# Mutating a minibinder against a bleomycin resistance family protein

The target was a bacterial protein of the bleomycin resistance family.

Target sequence: MSSTTTVKGIDAKVECIIPILNVKSLAASMDYYVNVLGFRVEWDWGDPPDVGSVERDGYSIMLVEGEQGHAGTWLWMGVEDGDRYYEEYKASGARIHEHPVNYPWAYEFRVEDLDGHVIRIGSGPKDNESHDH

Starting minibinder sequence: GKALKSLRRMVRQAKGMRRTEAGKEFYELLKYVLSKVEKNGGYSEEKIQEIVDIIDDFVKNNPAAVRSLKMVRALEKQLEKLL

Predicted structure:
């Protein structure tokens, strides 16, 4: 059971870390994250909406039009079953960069969203298979 | 007017934020503000727009807005000065 940890005299915990990804079109990006990557809409805002949040299993990603955030951000998404995510994303039409690779530290593949953000999707390494590199 | 339509839209959008305690409190705050504006005072379009702008800035510029009760309660204090 983990307890709150202080860092260099700060006796207060971090309560969340939320990536903010710049996107050209909120509507298109929300559709991609929901219908291709299996997230759900957490909220959107504006008229027409130009900022919003998607969520899966309690983890949020904020998507923003305009100047907040940066293009080409990389995220790690740790998952229980990399094969199931790979097959799901193949079937849904995700922009998969390469086949899964079984590194000594992780079994992973990568997807790209509509704006060039990269999500490295990984699970534990497969002990009964050869490792690449 | 236009400002009031914006406030009504904001209440609708905040309804989707209710998965967290802070989001629920934010939604209830916006409903309260709308109720005040609609029922208990003759608020000018300019005054309603000022309220709308504060709420818009709160959400747009604060990625943790609906995850922090402290931030939602700070917004409440700011808005009460205008109501």
């Amino acid at each position: 059971m983990s307890s709150t940890t202080t860092v260099k005299g700060i006796d207060a915990k971090v309560e969340c870390i939320i990536p903010i990804l710049n996107v050209k079109s909120l509507a298109a990006s929300m559709d991609y994250y929901v219908n291709v990557l299996g997230f759900r809409v957490e909220w959107d805002w504006g008229d027409p909406p130009d900022v919003g949040s998607v969520e899966r299993d309690g983890y949020s990603i904020m998507l923003v039009e305009g100047e907040q955030g940066h293009a080409g951000t990389w995220l790690w998404m740790g998952v229980e079953d990399g094969d199931r995510y790979y097959e799901e994303y193949k079937a849904s039409g995700a922009r998969i960069h390469e086949h899964p690779v079984n590194y000594p530290w992780a079994y992973e593949f990568r997807v790209e969203d509509l704006d060039g953000h990269v999500i490295r999707i990984g699970s534990g390494p497969k002990d009964n298979e050869s490792h690449d590199h | 007017g236009k400002a009031l339509k914006s406030l009504r839209r904001m209440v609708r959008q905040a309804k989707g934020m209710r998965r967290t305690e802070a989001g629920k409190e934010f939604y209830e705050l916006l409903k309260y503000v709308l109720s005040k504006v609609e029922k208990n005072g003759g608020y000018s379009e300019e005054k309603i727009q000022e309220i709308v702008d504060i709420i818009d800035d709160f959400v747009k510029n604060n990625p943790a807005a609906v995850r922090s009760l402290k931030m939602v309660r700070a917004l409440e204090k700011q808005l009460e000065k205008l109501l």

All structures and binding effects described here, however believable, were computed rather than measured.

## 1. Q13Y/R19H

Q13Y/R19H decreased predicted affinity relative to the starting design, the first template. In that template, binder Gln13 lay against target Trp45 and hydrogen-bonded to the Gly46 backbone, while binder Arg19 formed a salt bridge with target Glu55. The mutant could not be placed reliably on the target, so disruption of those polar contacts was only a possible explanation.

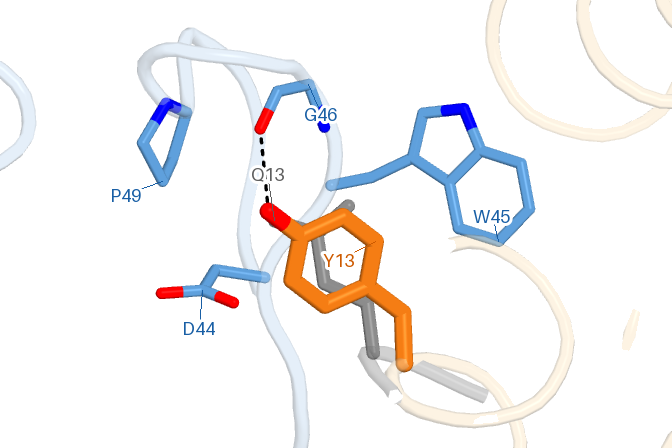
Q13Y near target Asp44, Trp45 and Gly46, with the old side chain in gray, the new one in orange and target residues in blue. Dashes in these pictures mark polar contacts in a single prediction; only those that persist from model to model count as bonds in the text.

## 2. M17R/V59N

The M17R/V59N mutant was predicted to bind worse. Binder Met17, on helix 1, and Val59, on helix 3, had both rested against target Trp43 and Trp45. No dependable structure of the mutant complex emerged, but charged and polar side chains probably made poorer partners for those broad aromatic rings.

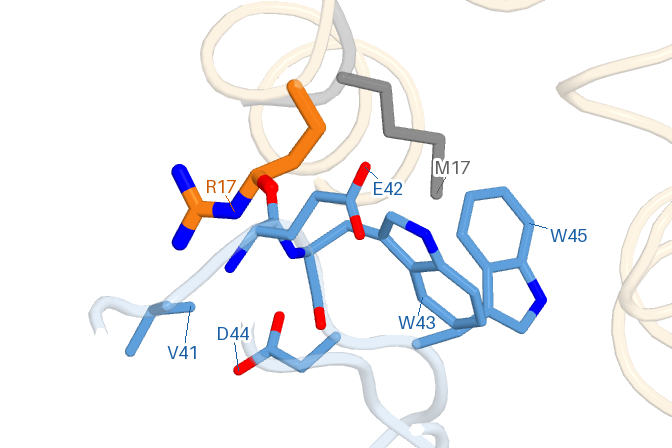
M17R beside the target stretch from Val41 to Trp45.

## 3. Q13L/V59F/K60M

Q13L/V59F/K60M was computed to be unfavorable. Binder Gln13 and Val59 had both touched target Trp45, and binder Lys60 had hydrogen-bonded through its backbone to target Gln68. The mutant's binding mode was uncertain. All three replacements were hydrophobic, which suggested that nonpolar character alone was not enough here.

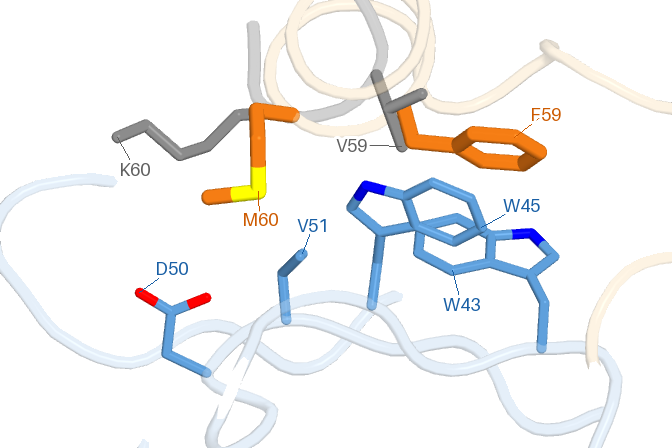
K60M and V59F with target Trp43, Trp45, Asp50 and Val51.

## 4. M17L

M17L left predicted affinity about the same and was not kept. Binder Met17 had reached both target tryptophans, whereas the shorter, branched leucine met only Trp43. The contact between this position and target Trp45 therefore seemed dispensable, perhaps because several other binder residues surrounded that ring.

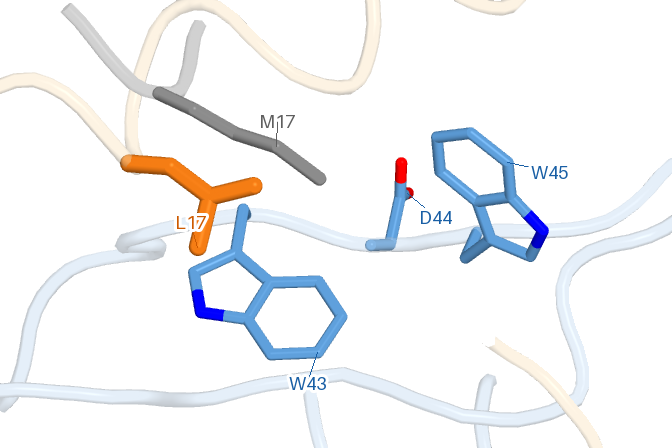
M17L next to target Trp43, Asp44 and Trp45.

## 5. M10W/Q13E/R19D

M10W/Q13E/R19D gave a predicted loss. On binder helix 1, Met10 and Gln13 had leaned on target Trp45, and Arg19 had paired with target Glu55. The new contacts could not be established. Two added carboxylates may have been repelled by this acidic surface, or the bulky tryptophan may not have fitted.

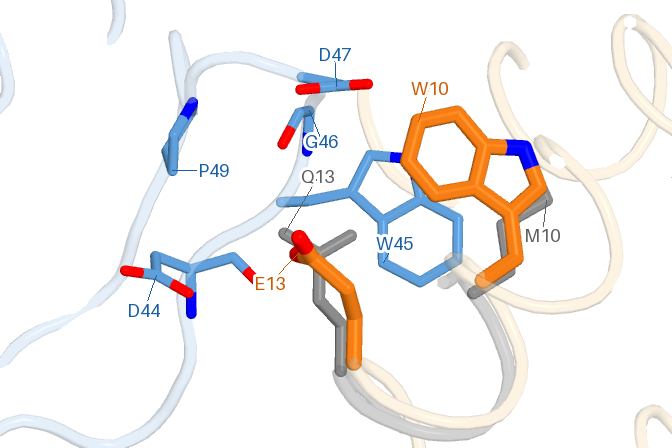
Q13E and M10W near target Asp44, Trp45, Gly46 and Asp47.

## 6. R67H

Predicted affinity increased with R67H, and this mutant became the template. Binder Arg67, on helix 4, had made a salt bridge with target Glu42 and a hydrogen bond to Ser60. Histidine gave up both and settled against target Ile18.

The effects reached binder helix 1. Arg19 took over the pairing with target Glu42 and no longer sat close to the like-charged target Arg40, while binder Gln13 gained packing and a hydrogen bond with target Asp44. Giving up a salt bridge apparently let the wider interface arrange itself better.

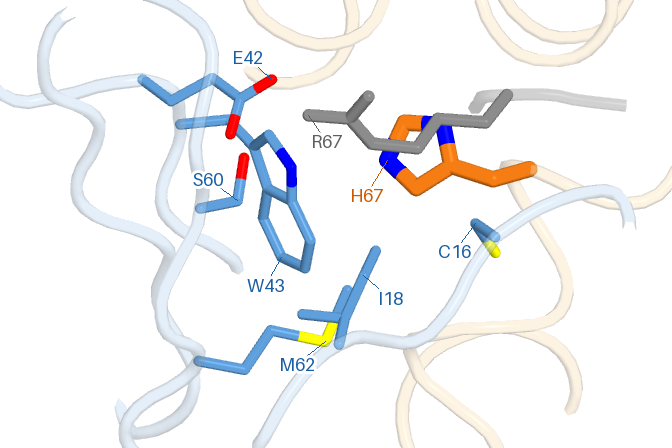
R67H among target Ile18, Glu42, Trp43 and Ser60.

## 7. N61G/L69V

N61G/L69V was predicted to bind about as well as the R67H template, which stayed in place. Binder position 61 only grazed target Gln68, as either asparagine or glycine. Binder Leu69 had hardly reached target Glu15, whereas Val69 hydrogen-bonded to it through the backbone. That bond, and new packing such as binder Ala64 against target Met62, brought no net computed benefit.

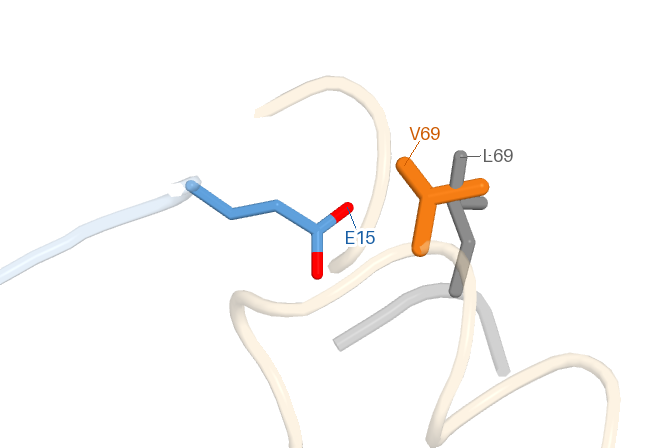
L69V beside target Glu15.

## 8. M10Y/R19Q/V59W

M10Y/R19Q/V59W produced a large predicted loss. Binder Met10 and Val59 had sat against target Trp45, and binder Arg19 had held the salt bridge to target Glu42. With no trustworthy model of the mutant complex, the cause could only be inferred: larger aromatics may have crowded Trp45, and glutamine lacked the charge to replace arginine.

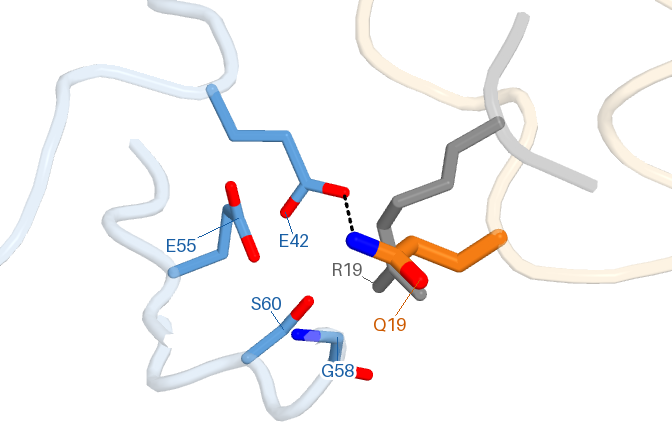
R19Q with target Glu42, Glu55, Gly58 and Ser60.

## 9. R19G/P63A/H67Y

R19G/P63A/H67Y was computed to be roughly neutral and was not adopted. Binder Gly19 lost all of arginine's steady contacts, and binder Ala63 kept target Met62 but let go of Val51 and Gln68. Binder Tyr67, however, reached well beyond histidine's contact with target Ile18, adding packing with Cys16, Ser60 and Met62 and hydrogen bonds to Glu42, Trp43 and Ser53. Its ring and hydroxyl may have offset the losses, though tyrosine was not tested alone.

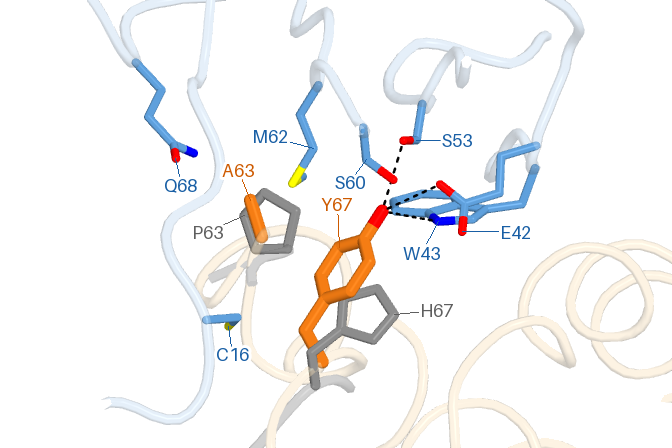
H67Y and P63A among target Cys16, Glu42, Trp43, Ser53 and Met62.

## 10. M17I/H67N/L69K

The M17I/H67N/L69K mutant was expected to be a weaker binder. Binder Ile17 retained target Trp43 but lost Trp45, and binder Asn67 touched target Cys16 instead of Ile18. Binder Lys69 added a salt bridge with target Glu15. Since M17L had shed the same tryptophan contact without penalty, losing the histidine was a reasonable suspect, although isoleucine's shape could also have mattered.

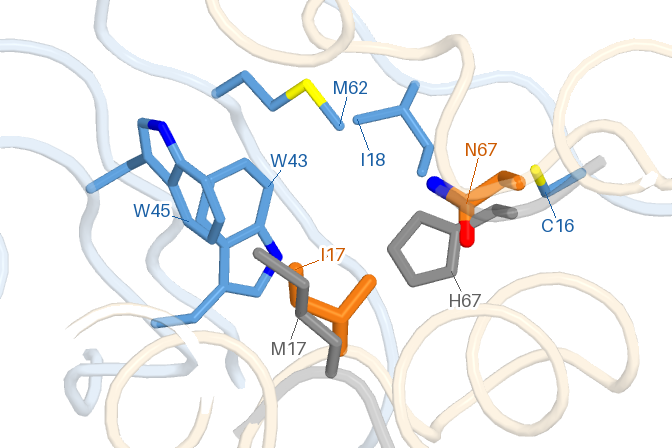
H67N and M17I with target Cys16, Ile18, Trp43 and Trp45.

## 11. M17W/K60Y/P63L

With M17W/K60Y/P63L, predicted affinity decreased. Binder Trp17 reached target Trp43 but not Trp45, binder Tyr60 replaced a salt bridge to target Asp50 with a hydrogen bond, and binder Leu63 lost proline's contact with target Gln68. Each side chain grew, yet each gave up an interaction, and any of them could have contributed.

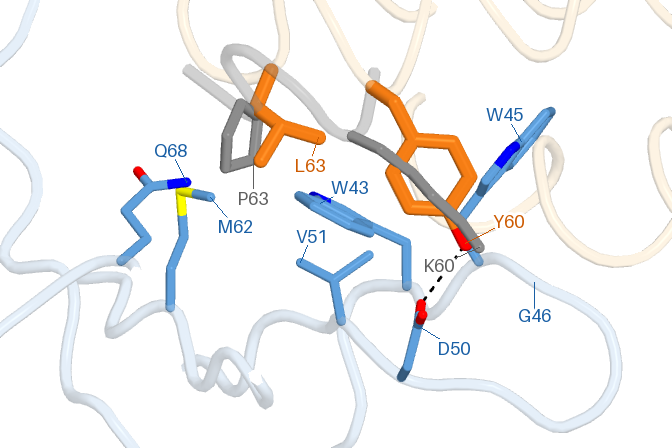
P63L and K60Y near target Trp45, Asp50, Val51, Met62 and Gln68.

## 12. G1S/K70T

G1S/K70T brought a predicted gain, and both mutations joined R67H in the template. Binder Lys70, on helix 5, had made no lasting contact, whereas Thr70 hydrogen-bonded to target Glu15 through both its backbone and its side chain. Nearby, binder Ala64 gained packing with target Ile18 and Met62, and binder Pro63 traded target Gln68 for Trp43.

Binder residue 1 had no stable target contact before or after. Threonine, with a hydroxyl well suited to a carboxylate, was thus the likelier contributor.

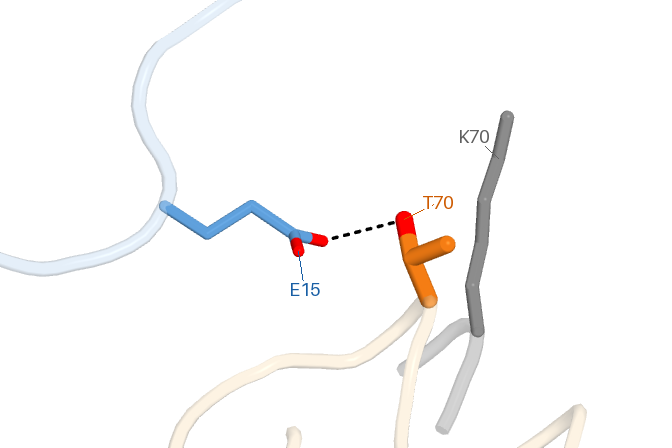
K70T beside target Glu15.

## 13. D56I/V59K/L69Y

D56I/V59K/L69Y was predicted to bind far worse. Binder Ile56 could not make aspartate's hydrogen bond to target Trp45. Binder Lys59 still touched both target tryptophans, but put a charge where valine had been nonpolar, and its neighbor Lys60 lost hold of target Trp45 and Asp50. Binder Tyr69 preserved the backbone bond to target Glu15, so the damage probably centered on helix 3.

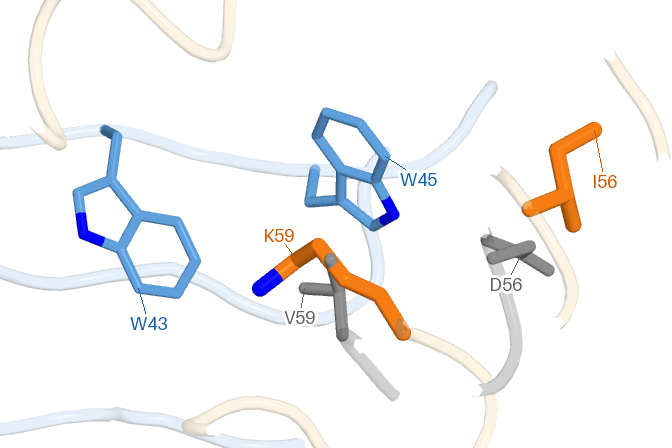
V59K and D56I with target Trp43 and Trp45.

## 14. Q13Y/V59L

Q13Y/V59L was computed to be strongly unfavorable. In the template, binder Gln13 hydrogen-bonded to target Asp44 and the Gly46 backbone, and binder Val59 fitted against both target tryptophans. The mutant's position on the target remained unresolved. Q13Y had now appeared in two predicted losses, hinting that tyrosine could not stand in for glutamine's amide, but it had a companion mutation each time.

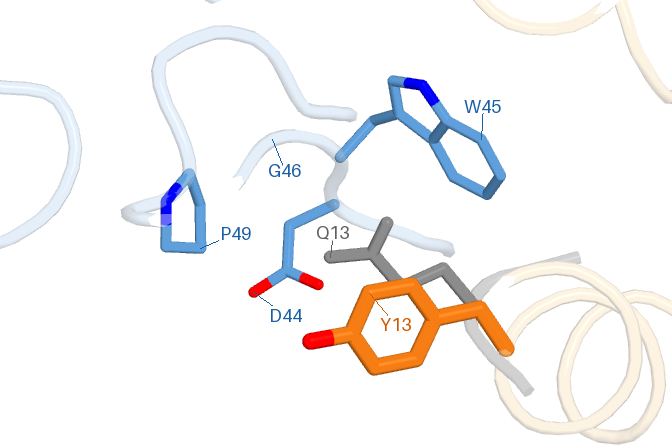
Q13Y with target Asp44, Trp45, Gly46 and Pro49.

## 15. L30V/N61D/K77E

The L30V/N61D/K77E mutant was expected to be a stronger binder, and all three mutations were carried into the template. The contacts did not explain why. Binder Val30, on helix 2, lost leucine's contact with target Trp45, binder residue 61 still only brushed target Gln68, and binder residue 77 had no steady target partner in either form.

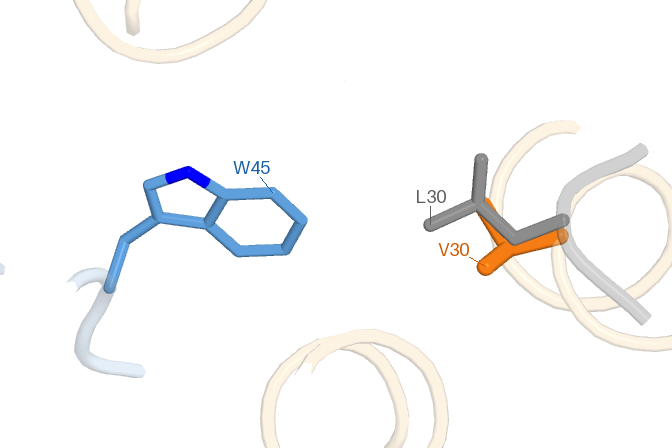
L30V with target Trp45.

## 16. R9K/L69Y/T70I

A predicted loss followed R9K/L69Y/T70I. Binder Lys9 gained a salt bridge with target Asp47 but lost arginine's packing against Gly46, and binder Tyr69 added a backbone hydrogen bond to target Glu15. Binder Ile70 kept its backbone bond to that glutamate, but offered hydrocarbon packing in place of threonine's side-chain hydrogen bond. The result fitted a useful role for the hydroxyl without isolating it.

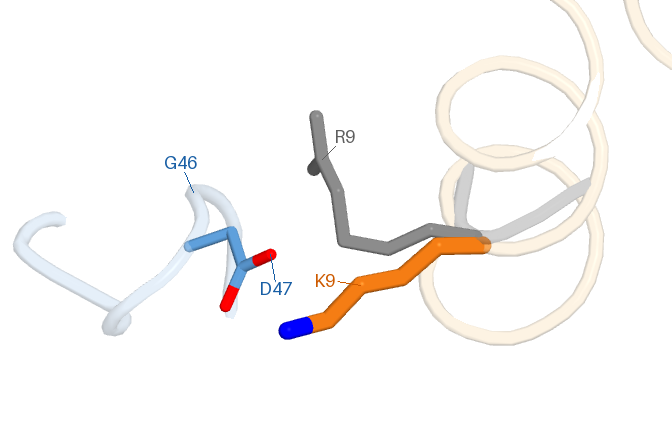
R9K next to target Gly46 and Asp47.

## 17. A64V

A64V alone sharply decreased predicted affinity. Binder Ala64, on helix 4, had nestled against target Ile18 and Met62, while valine touched only Met62. Contacts on other helices disappeared too: binder Arg9 left target Gly46, and binder Val59 left target Trp43. The branched side chain was probably too large for this spot and shifted the binder, and valine's lower helix propensity may have added to the cost.

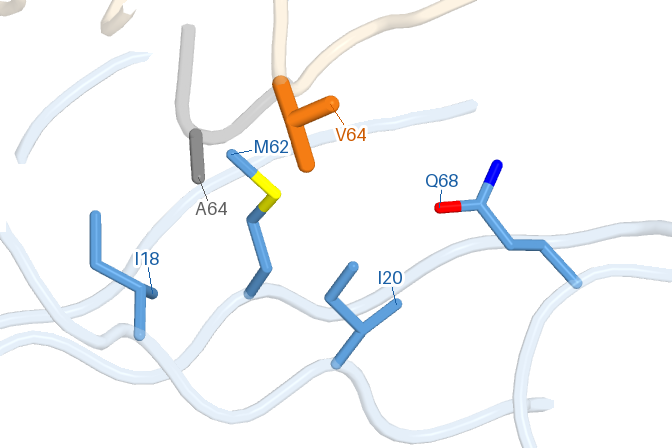
A64V among target Ile18, Ile20, Met62 and Gln68.

## 18. G16F/H67K

G16F/H67K was expected to make a much weaker binder. In the template, binder His67 touched target Ile18 and hydrogen-bonded to Glu42 and Trp43. Lysine kept Ile18 and added Cys16, but lost the Trp43 bond and returned to the original arginine's pattern, a salt bridge with Glu42 and a hydrogen bond to Ser60.

Binder Arg19 lost its salt bridge to target Glu42, and binder Gln13 lost target Asp44, reversing gains seen with R67H. This suggested that a long cation at position 67 competed with Arg19. Binder Phe16, pressing on target Trp43 where glycine had scarcely reached, may also have contributed.

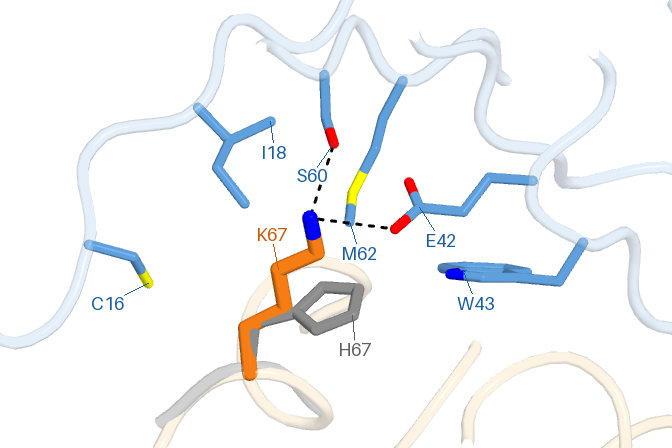
H67K among target Cys16, Ile18, Glu42, Trp43 and Ser60.

## The final design

The best design was mutant 15, which carried G1S/L30V/N61D/R67H/K70T/K77E. It was predicted to bind far better than the starting design, and its interface was modelled with confidence.

Final sequence: SKALKSLRRMVRQAKGMRRTEAGKEFYELVKYVLSKVEKNGGYSEEKIQEIVDIIDDFVKDNPAAVHSLTMVRALEEQLEKLL

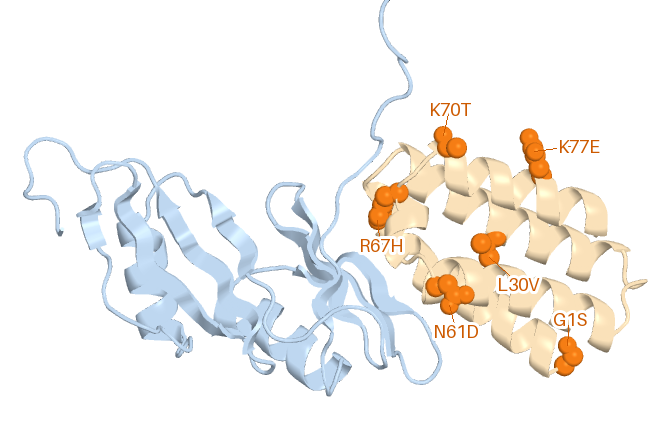
The whole final complex, with the target in pale blue, the binder in pale orange and side chains that differ from the start as orange spheres.

## What this target wants from a binder

The predictions favored a close-fitting, largely hydrophobic cover for target Trp43 and Trp45, supplied by binder Met10, Met17, Phe26, Ile55, Val59 and Val66. Leucine was tolerated at position 17. Every mutant that replaced Val59 was predicted to bind worse, although all carried other mutations.

Around that core, the favored designs matched the target's acidic residues with hydrogen-bond donors and positive charges. Binder Gln13, Arg19, Lys60 and Thr70 met target Asp44, Glu42, Asp50 and Glu15, respectively, while binder Asp56 hydrogen-bonded to target Trp45. Replacing Gln13 always accompanied a predicted loss, again only in combinations.

The clearest evidence came from single mutations on binder helix 4. The predictions preferred small alanine to valine at position 64, against target Ile18 and Met62, and compact histidine to arginine at position 67, where tyrosine remained a possible alternative. They argued against branching at 64 and a long cation at 67 and, less directly, against new charges or bulky rings around the target's tryptophans.